A glutamate sits where a strand gives way to a loop on the target, a DeoR family transcriptional regulator from Bacillales. The starting binder, an antibody Fv, reaches it with both chains.

Target sequence: MTLIATIDSEGSPQSGQKHRSSNNFKIEDIPSNTEKLYWEITENDKSDVISFSVKEDVTILTDPIIFNSLKNGSYTEVVKNDSVYIADPKNTGGKSFTVNVYSVQ

Starting Fv: VH: EVQLQQSGPELVKPGASVKISCKTSGYTFTDFYIYWVKQSLGKSLEWIGGNGAYDDDPTYKQFFKGKATLTVDKSSSTAYMELRSLTSEDSAVYYCARRVIINNRPSYFWGQGTSVTVSS VL: DIVMTQSQKFMSTSVGDRVSVTCKSSQNVLFSLAWYQQKPGQSPKALIYSASQRQSGVPDHFTGSGSGTDFTLTISNVQSADLAEYFCQQFSSSPYTFGGGTKLEIK

This is the structural model for those sequences.
Amino acid sequence: MTLIATIDSEGSPQSGQKHRSSNNFKIEDIPSNTEKLYWEITENDKSDVISFSVKEDVTILTDPIIFNSLKNGSYTEVVKNDSVYIADPKNTGGKSFTVNVYSVQ
Amino acid sequence: EVQLQQSGPELVKPGASVKISCKTSGYTFTDFYIYWVKQSLGKSLEWIGGNGAYDDDPTYKQFFKGKATLTVDKSSSTAYMELRSLTSEDSAVYYCARRVIINNRPSYFWGQGTSVTVSS
Amino acid sequence: DIVMTQSQKFMSTSVGDRVSVTCKSSQNVLFSLAWYQQKPGQSPKALIYSASQRQSGVPDHFTGSGSGTDFTLTISNVQSADLAEYFCQQFSSSPYTFGGGTKLEIK
Repeated sequence: MTLIATIDSEGSPQSGQKHRSSNNFKIEDIPSNTEKLYWEITENDKSDVISFSVKEDVTILTDPIIFNSLKNGSYTEVVKNDSVYIADPKNTGGKSFTVNVYSVQ
Repeated sequence: EVQLQQSGPELVKPGASVKISCKTSGYTFTDFYIYWVKQSLGKSLEWIGGNGAYDDDPTYKQFFKGKATLTVDKSSSTAYMELRSLTSEDSAVYYCARRVIINNRPSYFWGQGTSVTVSS
Repeated sequence: DIVMTQSQKFMSTSVGDRVSVTCKSSQNVLFSLAWYQQKPGQSPKALIYSASQRQSGVPDHFTGSGSGTDFTLTISNVQSADLAEYFCQQFSSSPYTFGGGTKLEIK
């Protein structure tokens, strides 16, 4: 596995509040030989109960959900969208957290 | 280059308090997260606690609740740790450390350390 | 609290050798592990993050491996400048605990 992005939560997200991560993850960051992505939650005591969504960053009023309710240790298909962000986390305990994204060959 | 500059050595009597500063320079990221580590002579490293720019409450190792108080001054990019009711067991080198994100990758930086000596 | 165990407190080696420093966690920490080098009289310096990723400016003879509970720092072609103590730290759950350290001596 190869680490391709580290994404910090923006502020101290509360469960049920709208939230957007401080940085985006782009398709150009993904190695061409990637078969799937692996999503790790770190730097938070509730890493085993946190869930979050991945949204496409577009200029319209509502950003589409790409992946819904990902948990620590989730695998997904490769993101095909230009730019995505971490959104709408649940069960954070009101603390910031970090998501590491890995390329799986 | 990211640099963490800590305040100078402290020689103090039992029962006193000290306040250690940690100033970050050479970096302009949006978030400010600092954690603190204790290293007693001949012993391993011990995580004390951390404070993020957006976190209302610091997170502490349970043993250090009531001993350490962590604060952040965002305007000066300076973090502080106050140690109270000092005893000889508080004599150690104290470090601040920070993770920053550069090009979507973490990089870890440490201050030079602050020696605290508690003697009667 | 997650206990980080470095079972080898001391290791002795020679220049040019290959050594492996081990670290074991009491719980699954996935890839949330870093390695630090502390030379005598200096502050710790980060070598490896996310179990296997080298921090910028770290020589490529330092290699991290493992996941979950078992982690290894490998130092290939040991140099005299590698005389130091090596620590692991987990970032999965607070308190973000350290291993007890492994002192590497160069003959």

Numbering runs sequentially along each chain. The glutamate is target E43, part of a largely acidic site that includes D8, E40 and D45. All structures and outcomes here are model predictions, and real binding may differ. Each round mutates the template, the best design so far, and is judged against it.

## Round 1: both chains

Heavy-chain D55→R/R99→P accompanies light-chain S32→L/S92→G. Heavy-chain D55 hydrogen-bonds to target S96, and R99 forms salt bridges with target D8 and E43. Light-chain S32 bonds to target E40 and T42, while S92 only brushes the site. The variant scores far below the template. It has no reliable placement, and no single mutation can be blamed.

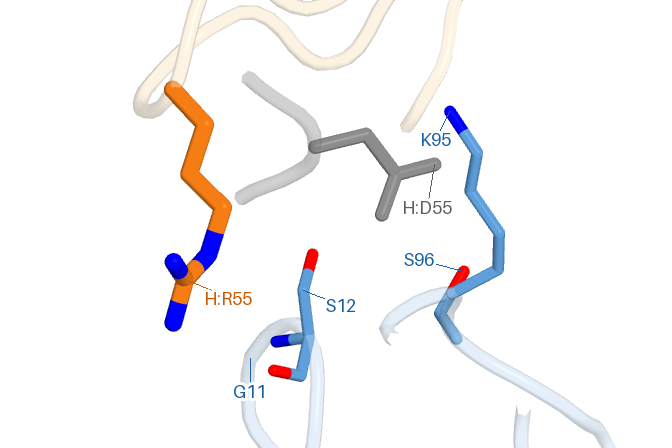
Heavy-chain D55→R, overlaid on the earlier pose near target K95 and S96, with the old side chain gray, the new one orange and the target's residues blue. Dashes in these pictures mark polar contacts in a single prediction; a bond that most other predictions lack is treated as absent in the text.

## Round 2: the CDR-H3 base

Heavy-chain R99→Q alone replaces the arginine that pairs with target D8 and E43 and hydrogen-bonds to T98. The calculation strongly disfavors it. No convincing complex emerges, plausibly because a shorter, neutral side chain cannot bridge the carboxylates.

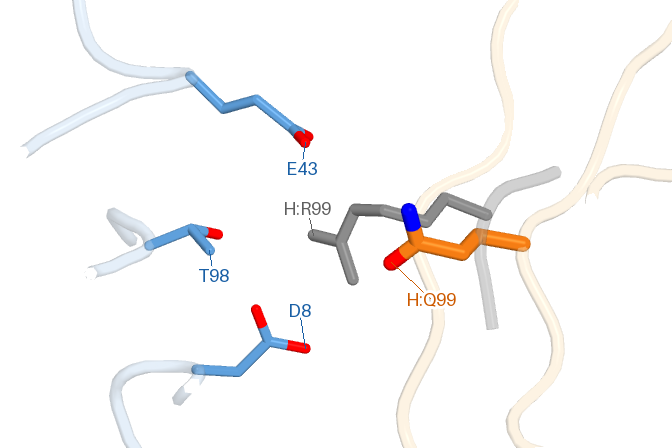
Heavy-chain R99→Q, overlaid on the earlier pose by target D8, E43 and T98.

## Round 3: glycines

In heavy-chain A53→G/N104→G, the alanine has no steady contact, whereas the asparagine rests on target A5, bonds to N23 and D29, and pairs backbones with T6. The variant comes out ahead in the prediction and becomes the template. Heavy-chain G104 keeps only the backbone pairing and G53 grazes target S96, while heavy-chain Y33 and P106 gain packing on target D8 and L3. The loops may settle closer, though either glycine could be responsible.

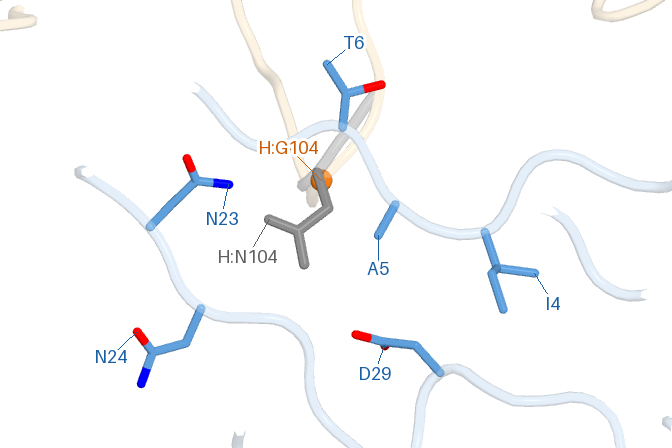
Heavy-chain N104→G beside target A5, T6, N23 and D29.

## Round 4: heavy-chain 35

Heavy-chain Y35→N shortens a residue that hydrogen-bonds to target E43. This is expected to reduce affinity sharply. The model finds no dependable pose, and asparagine is probably too short to reach the glutamate.

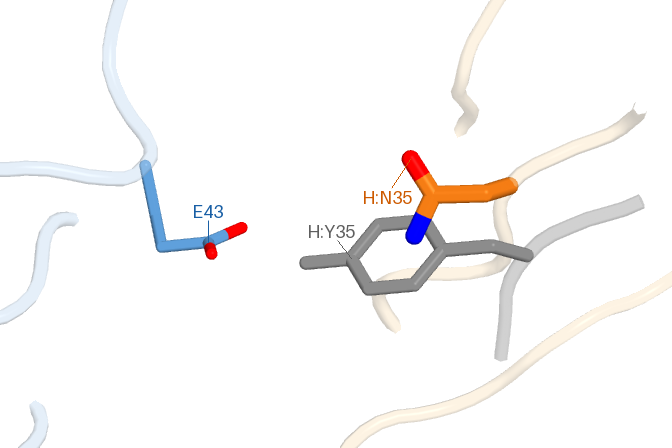
Heavy-chain Y35→N near target E43.

## Round 5: exchanging rings

Heavy-chain Y35→H/G53→F alters the same partner of target E43, along with the glycine near target S96. The pair underperforms in silico. The histidine barely meets E43 and the phenylalanine finds no steady partner. Insufficient reach at position 35 would fit again, although the added bulk at 53 may contribute.

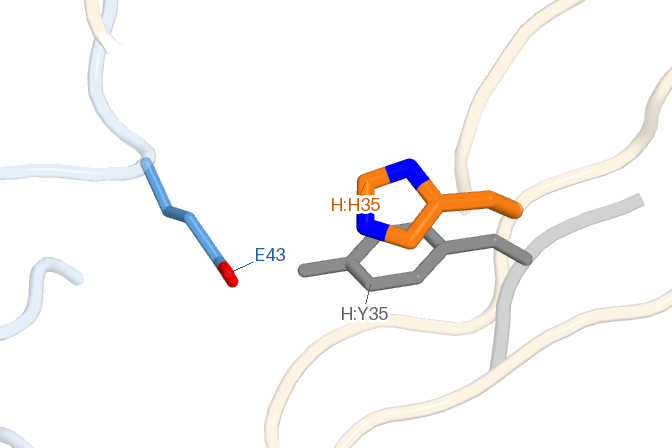
Heavy-chain Y35→H near target E43.

## Round 6: light-chain 30

Light-chain L30→Y enlarges a CDR-L1 residue that packs against target E40. It is expected to enhance affinity and is carried forward. The tyrosine spreads across target E40, D48, N72 and G73 and hydrogen-bonds to D48, and light-chain S92 gains a backbone bond to target S47. A broad ring with a polar tip appears to suit this patch.

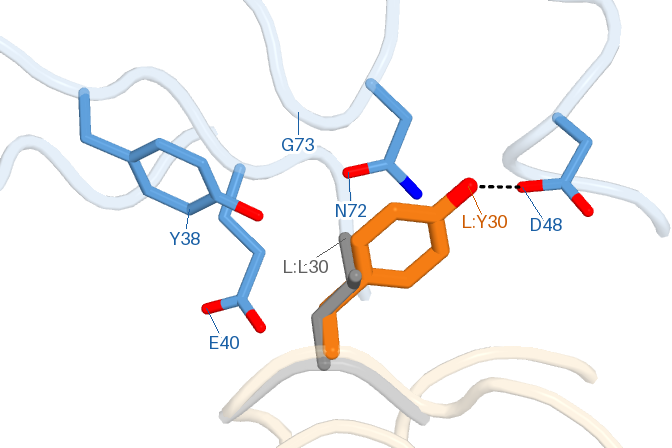
Light-chain L30→Y among target E40, D48, N72 and G73.

## Round 7: across the paratope

Heavy-chain Y54→L/R105→I joins light-chain V29→H/S93→E. The tyrosine covers target S9, E10, G11 and S22, the arginine grips the backbone of target L3 and I4, and the light-chain residues make only glancing contact. The variant falls far behind in the prediction. Its pose is uncertain, and lost packing, lost hydrogen bonds or an extra acid near target D45 could each contribute.

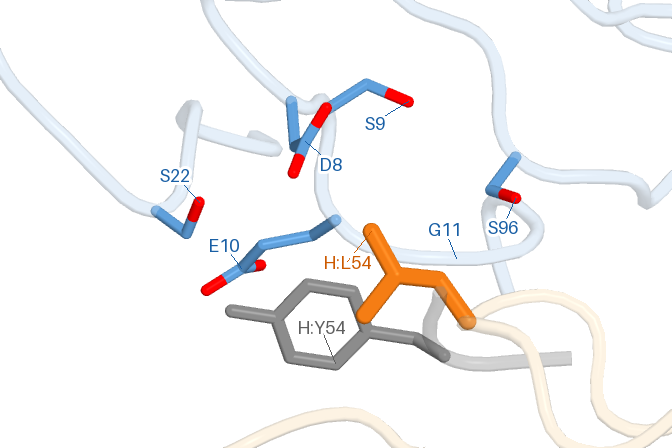
Heavy-chain Y54→L, overlaid on the earlier pose by target S9, E10, G11 and S22.

## Round 8: CDR-H2 and CDR-H3

Heavy-chain Y54→N/R99→F changes the ring over target S9–G11 and the arginine between target D8 and E43. It scores far below the template, without a trustworthy pose. Losing the arginine could suffice, given round 2, so little is learned about position 54.

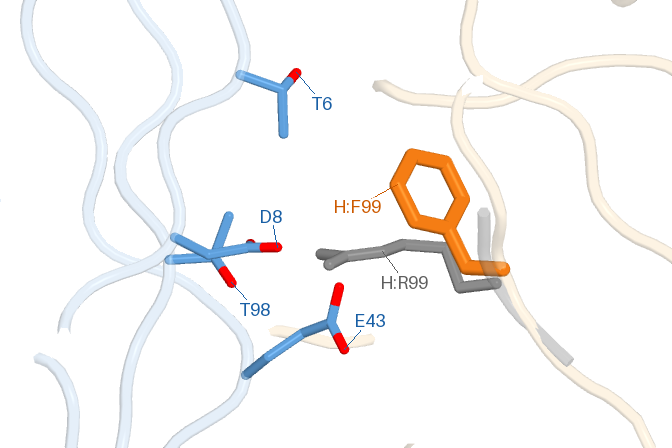
Heavy-chain R99→F, overlaid on the earlier pose by target D8, E43 and T98.

## Round 9: CDR-L2

Light-chain S50→R replaces a serine that packs against and hydrogen-bonds to target Y102. The mutation is heavily disfavored by the calculation. No credible arrangement is found, suggesting that arginine is too large here, however acidic the wider surface.

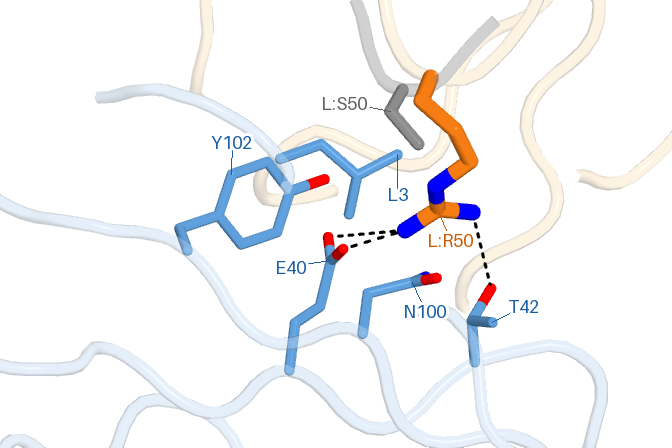
Light-chain S50→R near target E40, N100 and Y102.

## Round 10: small polar residues

Heavy-chain Y33→N/G52→S changes a ring lying on target D8 and E43 and a glycine whose backbone bonds to target S96. The variant scores level with the template and is not kept. The asparagine hydrogen-bonds to E43 while the serine only skims S96, so gains and losses may cancel.

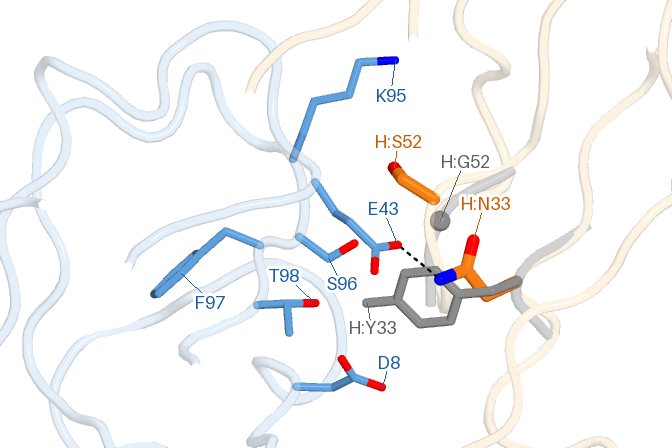
Heavy-chain Y33→N/G52→S near target D8, E43 and S96.

## Round 11: light-chain 31

Light-chain F31→L alters a residue that nestles against target M1, Y38 and Y102 and bonds through its backbone to E40. Predicted affinity is essentially unchanged, and the template stays. Leucine makes the same contacts, implying that hydrophobic bulk matters more than aromaticity.

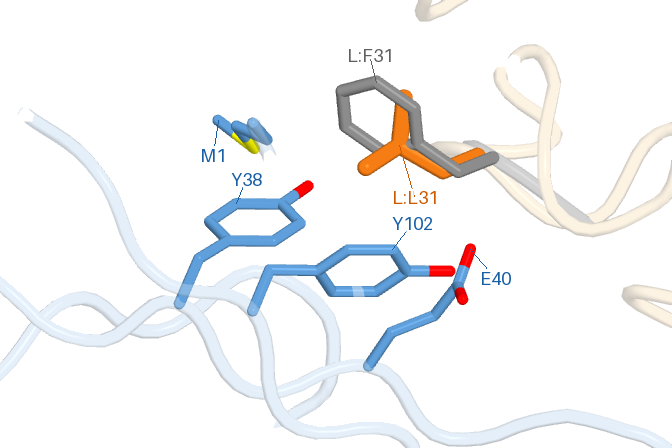
Light-chain F31→L against target M1, Y38, E40 and Y102.

## Round 12: heavy-chain 108

Heavy-chain Y108→S trims a residue that scarcely touches target E43. The variant underperforms badly in silico. The serine has no steady contact, and heavy-chain Y33 and G52 lose their holds on target D8 and S96. So slight a direct contact explains little; the ring may instead support CDR-H3.

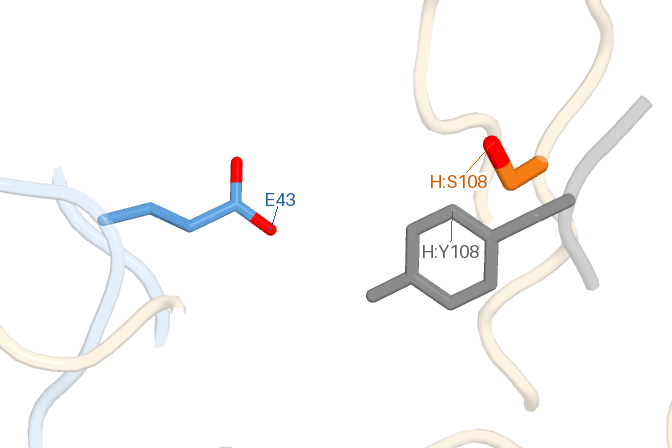
Heavy-chain Y108→S near target E43.

## Round 13: reversions and CDR-L3

Heavy-chain G104→N comes with light-chain Y30→L/F91→Q/Y96→R. The first two restore starting residues opposite target T6 and E40. Light-chain F91 and Y96 both pack on target E43 and bond to the backbone of the T42–N44 stretch. The combination comes out behind in the prediction. Light-chain R96 gains a salt bridge to target E43, but Q91 loses its backbone bonds and L30 gives up target D48, N72 and G73. Undoing round 6 probably accounts for part of the decline.

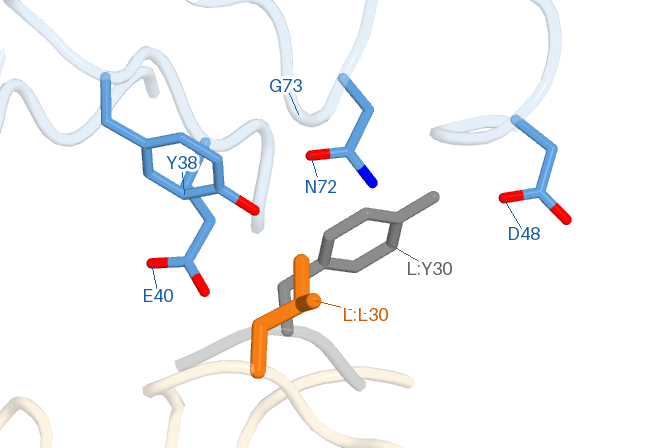
Light-chain Y30→L near target E40, D48, N72 and G73.

## Round 14: a hydroxyl

Heavy-chain Y54→F removes the hydroxyl from the ring on target S9, E10, G11 and S22. The calculation has no clear preference, so tyrosine remains. Phenylalanine covers the same residues, suggesting that the ring does the work.

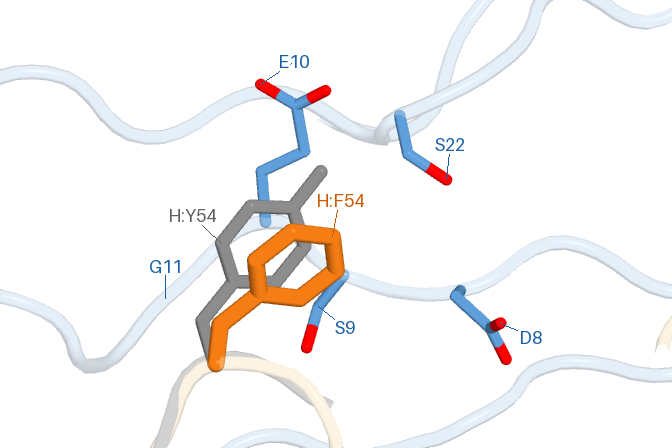
Heavy-chain Y54→F over target S9, E10, G11 and S22.

## Round 15: light-chain 92

Light-chain S92→G, now tested alone, changes a residue whose backbone bonds to target S47. It scores below the template. The bond survives, so contacts offer no explanation, though glycine may loosen CDR-L3.

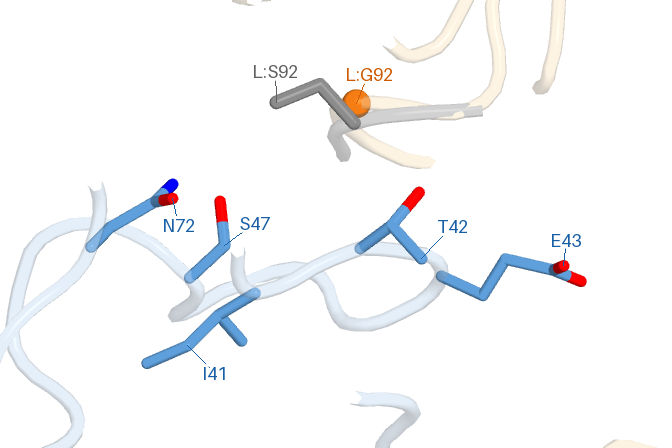
Light-chain S92→G near target T42, E43 and S47.

## Round 16: lysine for arginine

Heavy-chain R99→K keeps the positive charge facing target D8, E43 and T98. A large reduction in affinity is expected. Lysine reaches the same partners, yet heavy-chain Y33 and G52 lose contact with target D8 and S96. Charge alone seems insufficient, and arginine's length and flat guanidinium group may set the local geometry.

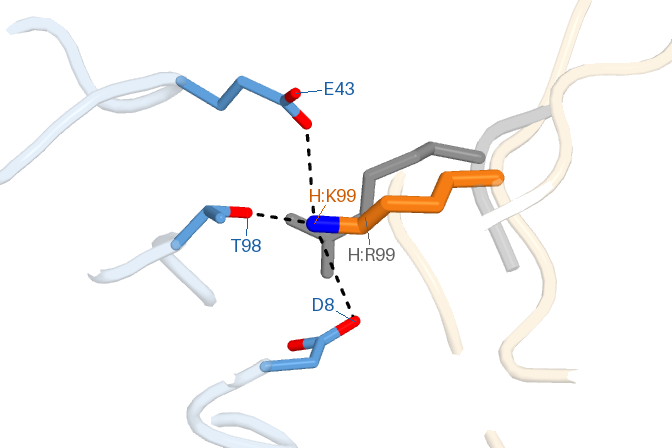
Heavy-chain R99→K by target D8, E43 and T98, with the old binder overlaid on the new pose.

## Round 17: CDR-L3 and the periphery

Heavy-chain I34→V is combined with light-chain Q27→E/F91→Q/Y96→L. The first two positions have no steady target contact, and the other two are the rings on target E43. The variant far outperforms the template in silico and replaces it. Light-chain Q91 and S92 pair backbones with E43, light-chain L96 packs on it, and heavy-chain Y33 hydrogen-bonds to it. Light-chain E27 lies near the like-charged target D48. Smaller side chains may let E43 seat better, but no mutation is isolated, and F91→Q also appeared in the disfavored round 13.

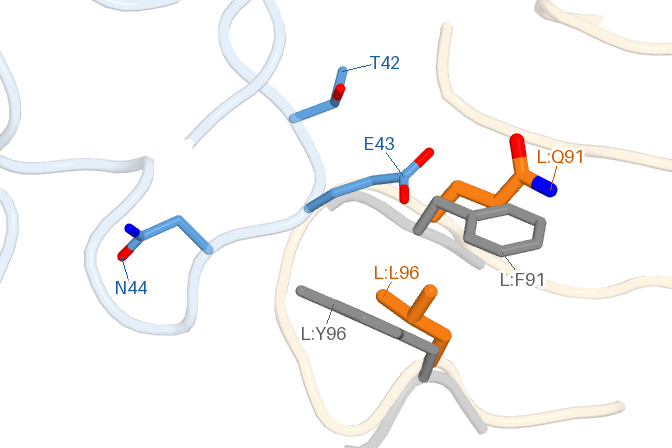
Light-chain F91→Q/Y96→L around target T42, E43 and N44.

## Round 18: arginine and proline

Heavy-chain Y54→R is paired with light-chain S93→P. The tyrosine now rests on target D8, S9, E10 and S22, and the serine brushes target N44 and D45. The pair scores far below the template. The arginine forms a salt bridge with E10 but gives up the remaining packing, while light-chain S92 loses its backbone bonds to target E43 and S47. Either the missing ring or a proline-distorted loop could be responsible.

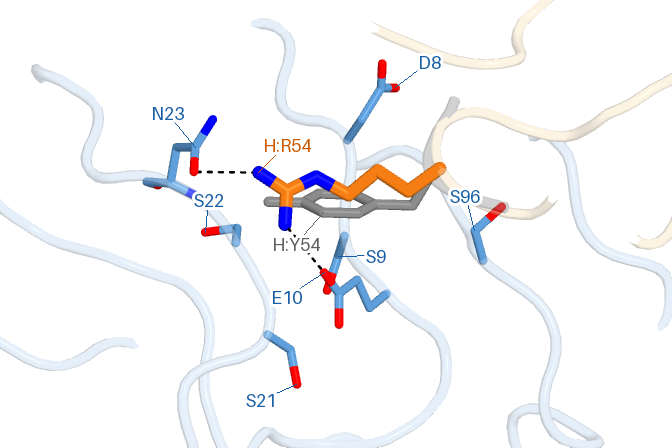
Heavy-chain Y54→R near target D8, S9, E10 and S22.

## The resulting design

The best design is that of round 17, carrying heavy-chain I34→V/A53→G/N104→G and light-chain Q27→E/L30→Y/F91→Q/Y96→L. It scores far above the start, with a confidently predicted interface.

Final Fv: VH: EVQLQQSGPELVKPGASVKISCKTSGYTFTDFYVYWVKQSLGKSLEWIGGNGGYDDDPTYKQFFKGKATLTVDKSSSTAYMELRSLTSEDSAVYYCARRVIINGRPSYFWGQGTSVTVSS VL: DIVMTQSQKFMSTSVGDRVSVTCKSSENVYFSLAWYQQKPGQSPKALIYSASQRQSGVPDHFTGSGSGTDFTLTISNVQSADLAEYFCQQQSSSPLTFGGGTKLEIK

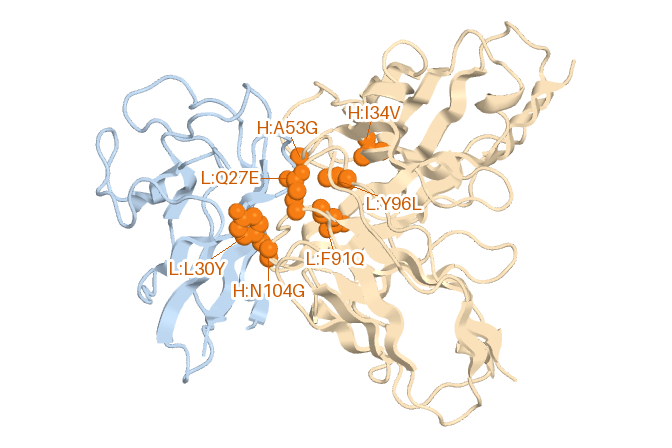
The final complex, with the target pale blue, the binder pale orange and side chains that differ from the start as orange spheres.

## What the target asks for

The predictions favor arginine at heavy-chain 99, paired with target D8, and tyrosine at light-chain 30, reaching target D48. They favor keeping tyrosines at heavy-chain 35 and 108, near target E43, and serines at light-chain 50 and 92. Either tyrosine or phenylalanine serves at heavy-chain 54, and either phenylalanine or leucine at light-chain 31.

Backbone hydrogen bonds carry much of the modelled interface, with heavy-chain G104 and R105 along target L3–T6, light-chain F31 and S32 at target E40, and light-chain Q91 and S92 at target E43. The glycines at heavy-chain 53 and 104, and the smaller residues at light-chain 91 and 96, are supported only in combination.

The calculations argue against replacing heavy-chain R99, even with lysine, and against adding positive charge merely because the site is acidic. Every variant that introduces a new arginine comes out behind in the prediction, even when it forms a salt bridge.